# Replacements in a minibinder against an ABM domain-containing protein

The target was an ABM domain-containing protein. Its site consisted mainly of two helical stretches and a short adjoining loop.

Target sequence: MYLVVFRNRKRADIDSAAYAADADRMDELARAQPGFLSFKSYVADDGEVIALSEWADEAAALAWRRVAEHAEVQAKGRRDYYESYTLFAGTPGRVHRFPSEPTDGAEPADRAEPC

Starting 94-residue binder: DEQYEEIFGLILDFLVAFYKAVKKGKSLEDLQKLYKEALKEMEEEVKKNPESEESKKLVEEFKKKGEELLKSMKENGKLDMELWKKFFNFLADQ

Structure prediction before any mutation:
Amino acid sequence: MYLVVFRNRKRADIDSAAYAADADRMDELARAQPGFLSFKSYVADDGEVIALSEWADEAAALAWRRVAEHAEVQAKGRRDYYESYTLFAGTPGRVHRFPSEPTDGAEPADRAEPC
Amino acid sequence: DEQYEEIFGLILDFLVAFYKAVKKGKSLEDLQKLYKEALKEMEEEVKKNPESEESKKLVEEFKKKGEELLKSMKENGKLDMELWKKFFNFLADQ
């Protein structure tokens, strides 16, 4: 599993309908990528967004990033949506899920519990 | 190069539309139409600056991979995920 987190703030004066259409295109493209597992975005009370994606491996996430960079260059001449952003990407050192899988999946060991 | 990036964008638009059409169960005829329309648009874009060899190569690779996908769809009745993966990996390497 390879995790990508896109933390961003949008400019105040963007075309919201154009942004929504471009975001839908990117979402559809990501879901079509081999190795895509999941995507969800979260909006904080102050308007900051975290977009979280999960990929089968680093190769899949890197392939997606390279494709996404081209899509962003194509849109750049018409729109600039972000005031700021930070991209975090990596393999999680630890993953714990609750509830566990419905098959006799082993519960994480006690020392695997989050602090 | 603006023309190269425009053609790259047209390929991405095709991949999205094609994947959606496959998921919706569209006919092979509909999928072939999507491919032909995308290719025509790319060829018209190349004509705007016919000096770009890299743009021509990008369109030729699109043709090769698109025809492989359609041939496999015709023979197997479903999207060949290995060909689909190769298509995306080709784009990622650009």

On the target, one stretch ran from Arg25 to Ala32 and led into loop residues Gln33 and Pro34, while the other ran from Ala63 to Gln74. The binder faced them with helices 1 and 4. All structures here were computed, and each replacement's effect was inferred from a model's assessment of the interface, with nothing measured.

Each step modified the working design, meaning the best binder so far, and its replacements were carried forward only where stated.

## Step 1: Phe88Met

Phe88, on binder helix 4, rested against target Leu29, Ala32, Gln33 and Pro34. Methionine was predicted to leave the binder about as potent as the working design. Met88 reached only Gln33 and Pro34, suggesting that the ring's wider coverage was dispensable.

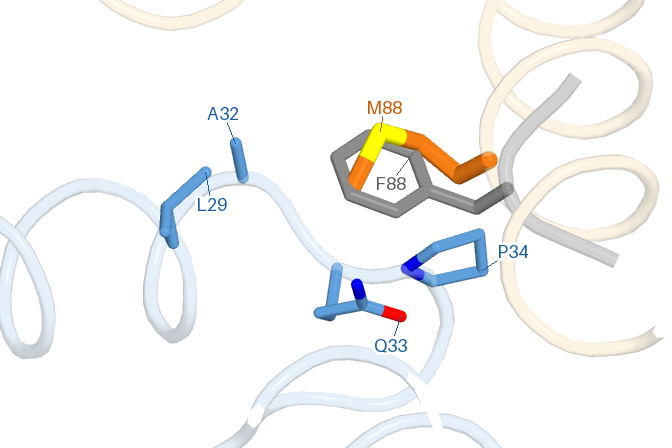
Phe88Met beside target Leu29, Ala32, Gln33 and Pro34, with the old side chain gray, the new one orange and target residues blue. In every panel, a dashed line is a polar contact in that particular model; the text counts only contacts that most of the models share.

## Step 2: Leu12Trp/Lys20Tyr

On helix 1, Leu12 sat among target Leu29, Val67 and Ala71, while Lys20 lay against target Glu28 and formed a salt bridge with it. Together, the replacements hurt predicted binding severely. The model could not place the binder reliably. Tryptophan may have crowded a hydrophobic patch, and tyrosine lacked the charge to pair with Glu28, but neither effect was isolated.

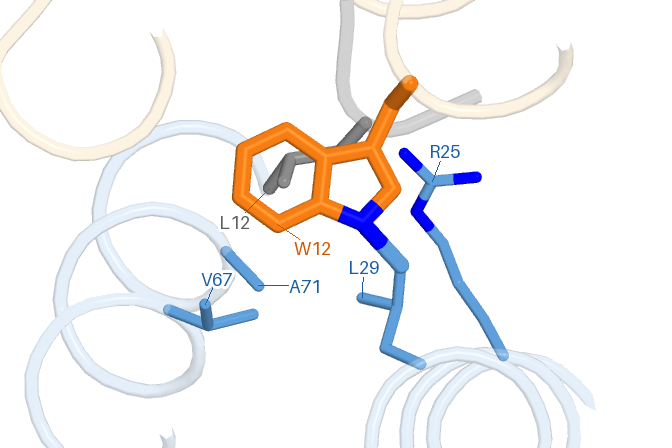
Leu12Trp with target Arg25, Leu29, Val67 and Ala71.

## Step 3: Tyr19Met/Leu91Arg

Tyr19 on helix 1 leaned on target Ala32, and Leu91 on helix 4 grazed target Val67. The pair appeared highly detrimental to modelled binding. No dependable arrangement emerged. A charge near nonpolar Val67 or the loss of the tyrosine ring could have been responsible.

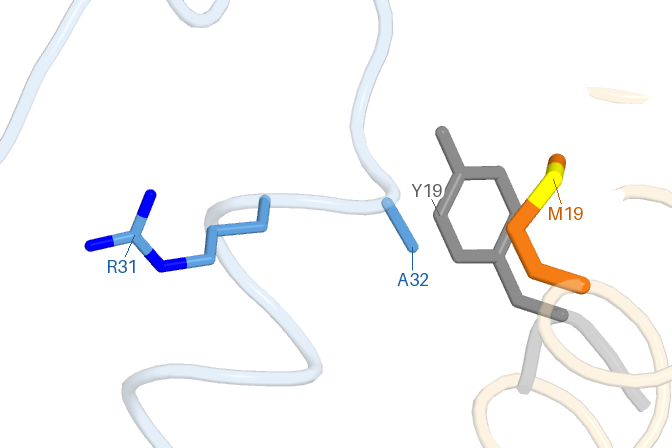
Tyr19Met with target Arg31 and Ala32.

## Step 4: Phe8Gln

Phe8, on helix 1, lay against target His70. The computed verdict on glutamine was an impaired binder. Its position on the target was uncertain, but a flexible polar side chain was probably a poor substitute for an aromatic face beside the histidine ring.

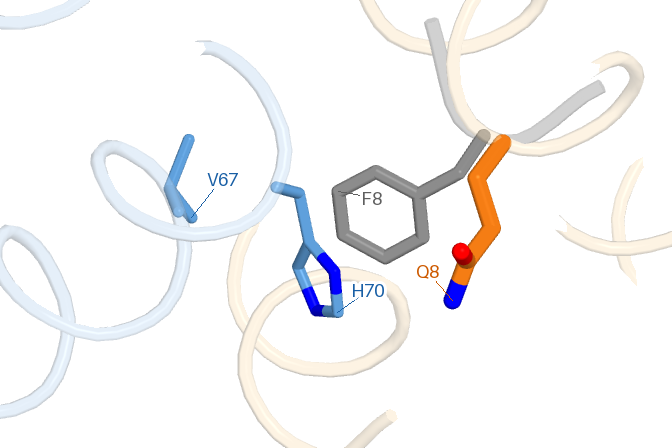
Phe8Gln with target Val67 and His70.

## Step 5: Asp13Asn

Asp13, on helix 1, formed a salt bridge with target Arg25. By the model's reckoning, the asparagine variant bound about as well as the working design. Asn13 hydrogen-bonded to Arg25, so a neutral polar partner apparently sufficed. Elsewhere, binder Trp84 gained contact with target Pro34, while Lys20 and Phe88 lost packing against target Glu28 and Leu29, respectively.

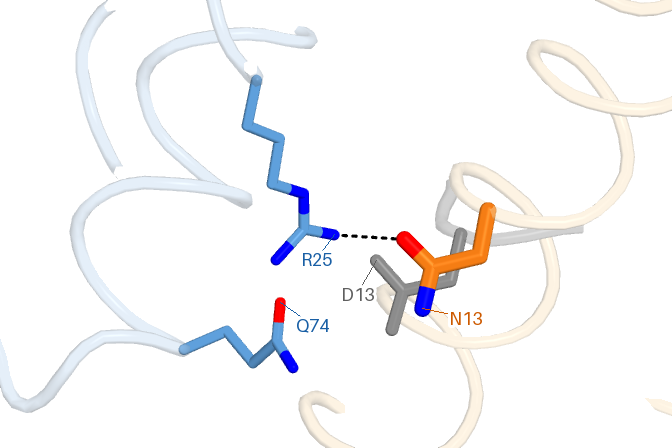
Asp13Asn with target Arg25 and Gln74.

## Step 6: Phe8Tyr

This replacement added a hydroxyl to the Phe8 ring that touched target His70. It was predicted to make the binder far more potent, and the variant became the working design.

Tyr8 still lay against His70. Binder Glu5 gained a backbone hydrogen bond with target Gln74, and Trp84 and Ala92 picked up target Pro34 and Arg66, respectively, although Lys20 lost its packing on target Glu28. Given the glutamine result, the ring probably mattered. The hydroxyl had no evident partner and may have shifted how the binder sat.

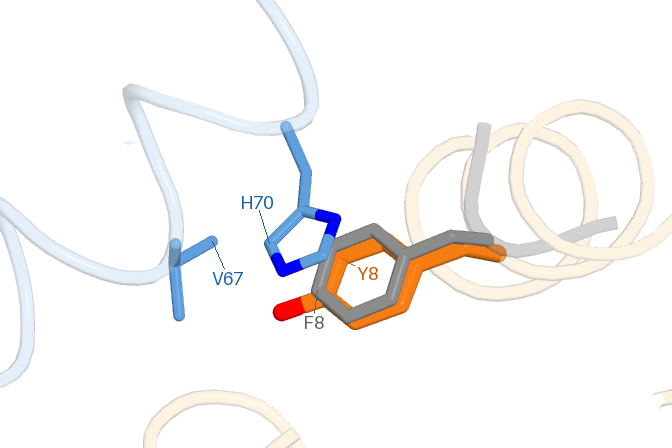
Phe8Tyr with target Val67 and His70.

## Step 7: Glu6Arg/Ala92Met

Glu6 on helix 1 brushed target Gln74, and Ala92 on helix 4 nestled against target Ala63 and Arg66. Replacing both did great harm to predicted binding. The new residues kept the same partners, so the contacts did not explain the loss.

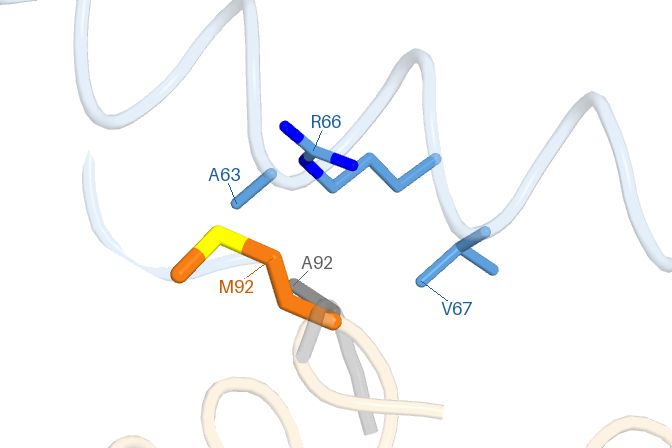
Ala92Met with target Ala63, Arg66 and Val67.

## Step 8: Lys20Arg

Binder Lys20 held a salt bridge to target Glu28. Arginine appeared strongly detrimental to computed binding. Arg20 made the same bridge, leaving the cause unclear, but positive charge alone was evidently not enough.

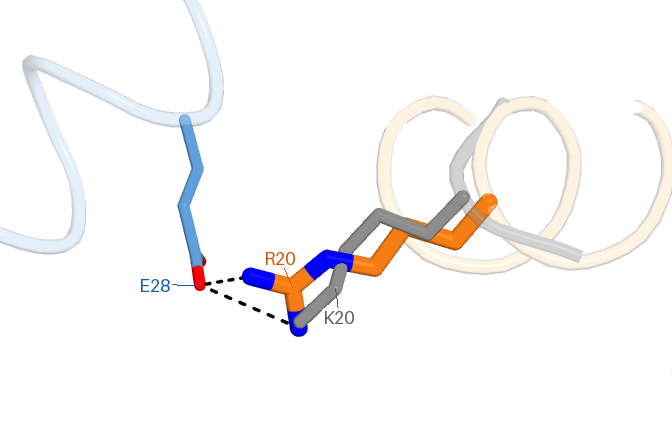
Lys20Arg with target Glu28.

## Step 9: Asp13Glu/Phe88Asp

Binder Asp13 paired with target Arg25, and Phe88 covered target Leu29, Ala32, Gln33 and Pro34. The predicted verdict was a severely impaired binder. The modelled complex was too uncertain to read. Burying aspartate against a largely nonpolar patch was a plausible cause, though the longer acid at position 13 may have contributed.

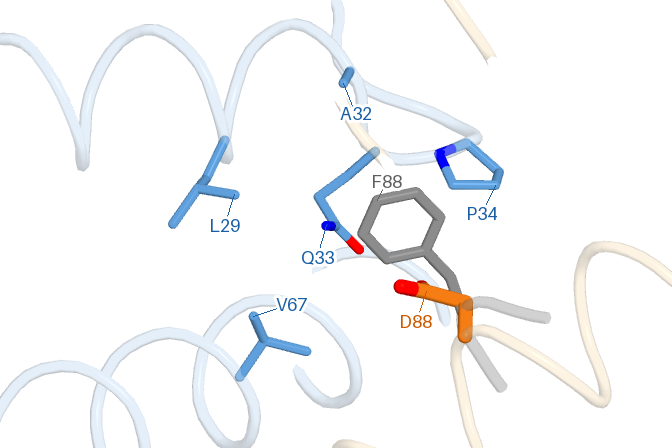
Phe88Asp with target Leu29, Ala32, Gln33, Pro34 and Val67.

## Step 10: Leu12Val/Ala92Leu

Binder Leu12 touched target Leu29, Val67 and Ala71, while Ala92 met target Ala63 and Arg66. The model judged this variant a far weaker binder than the working design and found no trustworthy placement. Valine may have underfilled its patch, or leucine may have overfilled alanine's space. Both ideas fitted steps 2 and 7, but neither position was ever changed alone.

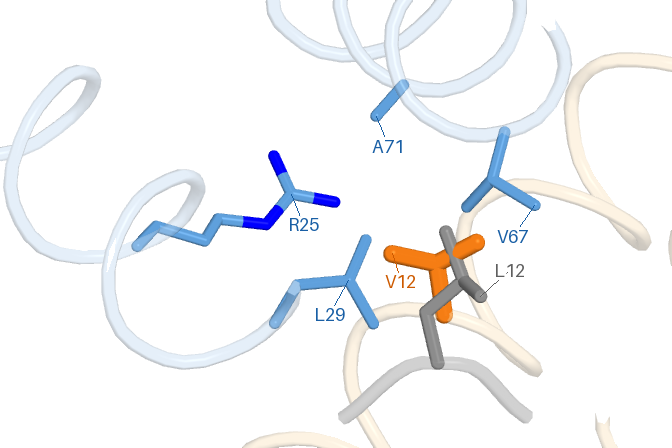
Leu12Val with target Arg25, Leu29, Val67 and Ala71.

## Step 11: Val16Tyr

Val16, on helix 1, contacted target Glu28 and Leu29. Tyrosine was expected to render the binder much less potent. Tyr16 touched only Glu28. Binder Leu12 also lost target Leu29, Lys20 lost its salt bridge, and Ala92 lost its packing on target Arg66, as though the large ring had pried the surfaces apart.

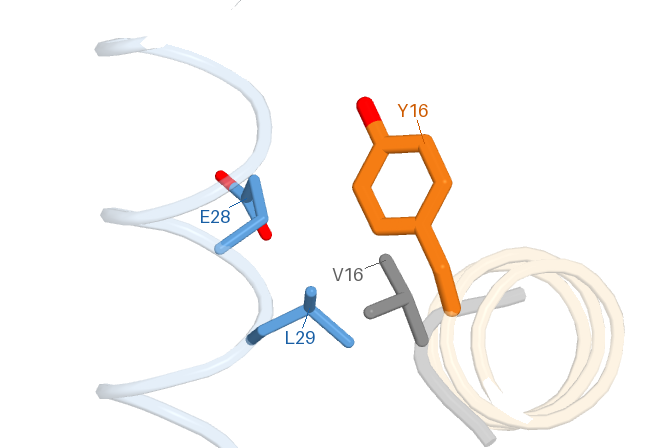
Val16Tyr with target Glu28 and Leu29.

## Step 12: Asp13Gly

This replacement removed the binder side chain that paired with target Arg25. It hurt predicted binding. Gly13 made no consistent contact with the target. Unlike asparagine, glycine offered no side-chain hydrogen bond, and it may also have loosened helix 1.

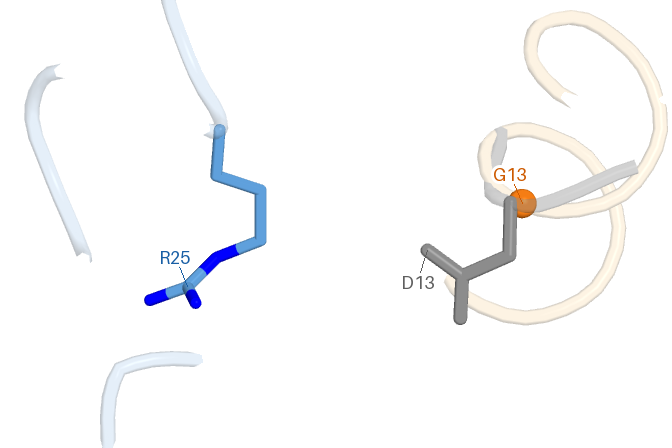
Asp13Gly with target Arg25.

## Step 13: Leu15Val/Phe88Met

Leu15, on helix 1, had no regular target partner, whereas Phe88 spanned target Leu29, Ala32, Gln33 and Pro34. The pair appeared beneficial to modelled binding, and both replacements joined Tyr8 in the working design.

Val15 now touched target Leu29, Met88 kept only Pro34, and binder Trp84 lost its contact with that proline. Valine may have taken over the packing on Leu29 that phenylalanine had supplied. Phe88Met alone had been neutral, hinting at a role for Val15, but that was before Phe8Tyr, and Leu15Val was never tried separately.

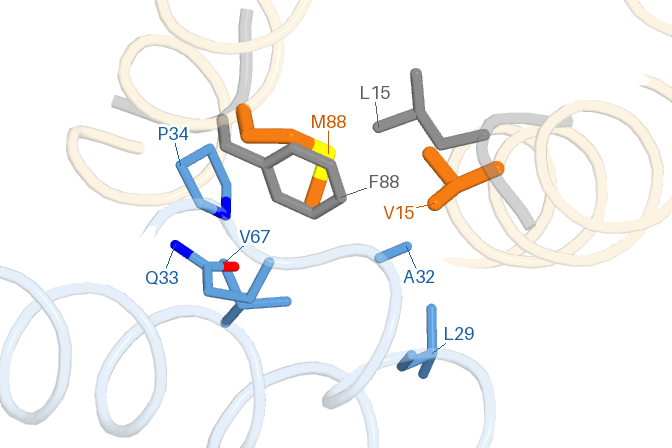
Leu15Val/Phe88Met with target Leu29, Ala32, Gln33, Pro34 and Val67.

## Step 14: Tyr19Met/Trp84Glu

Binder Tyr19 rested on target Ala32, whose backbone accepted a hydrogen bond from Trp84 on helix 4. The computed verdict was a poorer binder than the working design.

Met19 touched target Glu28 and Ala32, but Glu84 only skimmed Ala32. Among other shifts, binder Met88 moved from target Pro34 to Leu29 and Ala32, and Gly9 lost its backbone hydrogen bond to target Arg25. Glutamate's inability to donate tryptophan's hydrogen bond may have mattered, although Tyr19Met could have shared the blame.

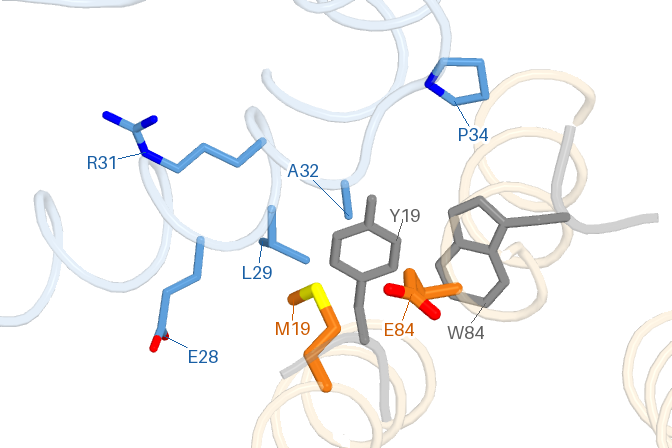
Tyr19Met/Trp84Glu with target Glu28, Leu29, Arg31, Ala32 and Pro34.

## Step 15: Val16Ala

Binder Val16 still lay against target Glu28 and Leu29. By the model's estimate, the alanine variant bound about as well as the working design, which kept valine. Ala16 retained only Leu29, and binder Tyr19 gained contact with target Arg31. The position seemed to tolerate shrinking much better than added bulk.

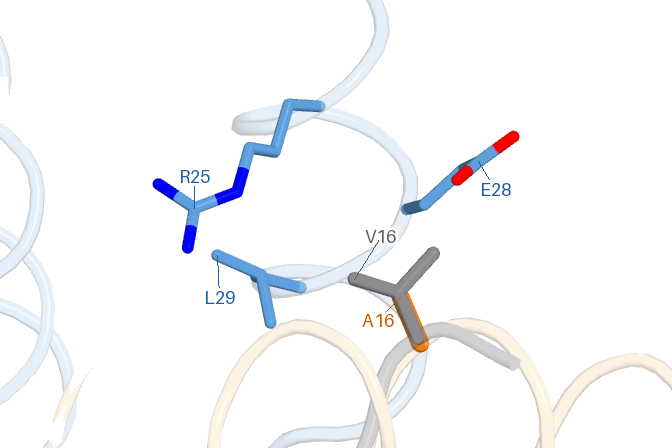
Val16Ala with target Arg25, Glu28 and Leu29.

## Step 16: Tyr8Glu/Leu91Asn

Binder Tyr8 leaned on target His70, and Leu91 made glancing contact with target Val67. The replacements were predicted to leave the binder far less potent.

Glu8 hydrogen-bonded to His70, which Asn91 only just reached. Despite some new packing elsewhere, binder Glu5 lost its hydrogen bond to His70, and Ala92 lost both its contact with target Ala63 and its backbone hydrogen bond to Arg66. Removing the ring was a likely cost, as in step 4, though a polar residue at position 91 may have added to it.

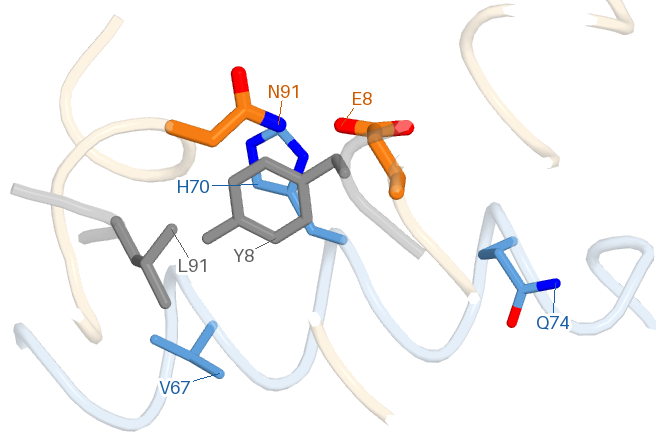
Tyr8Glu/Leu91Asn with target Val67, His70 and Gln74.

## The resulting design: Phe8Tyr/Leu15Val/Phe88Met

The best design overall came from step 13 and was predicted to bind far better than the starting binder.

Final sequence: DEQYEEIYGLILDFVVAFYKAVKKGKSLEDLQKLYKEALKEMEEEVKKNPESEESKKLVEEFKKKGEELLKSMKENGKLDMELWKKFMNFLADQ

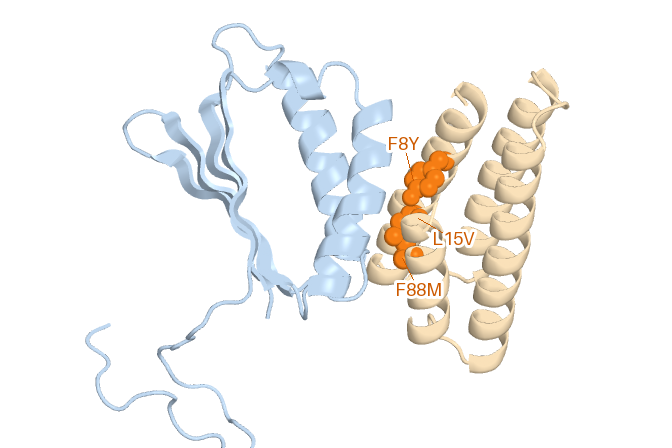
The final complex, with the target pale blue, the binder pale orange and side chains that differ from the start as orange spheres.

## What the predictions favored

Helix 1 carried most of the interface. The predictions favored an aromatic ring at binder position 8 against target His70, with tyrosine well ahead of phenylalanine. Around target Leu29, they favored modest nonpolar side chains: Leu12, Val15, and valine or alanine at 16. Target Arg25 was served by aspartate or asparagine at 13, and target Glu28 by lysine at 20.

On helix 4, the best design kept Trp84 as a hydrogen-bond donor to target Ala32, Met88 against Pro34, and the small Ala92 beside Ala63 and Arg66.

The clearest choices to avoid were glutamine at 8, glycine at 13, tyrosine at 16 and arginine at 20. Paired replacements also cautioned, less directly, against resizing Leu12, replacing Tyr19, enlarging Ala92, placing acids at 8, 84 or 88, and making position 91 polar.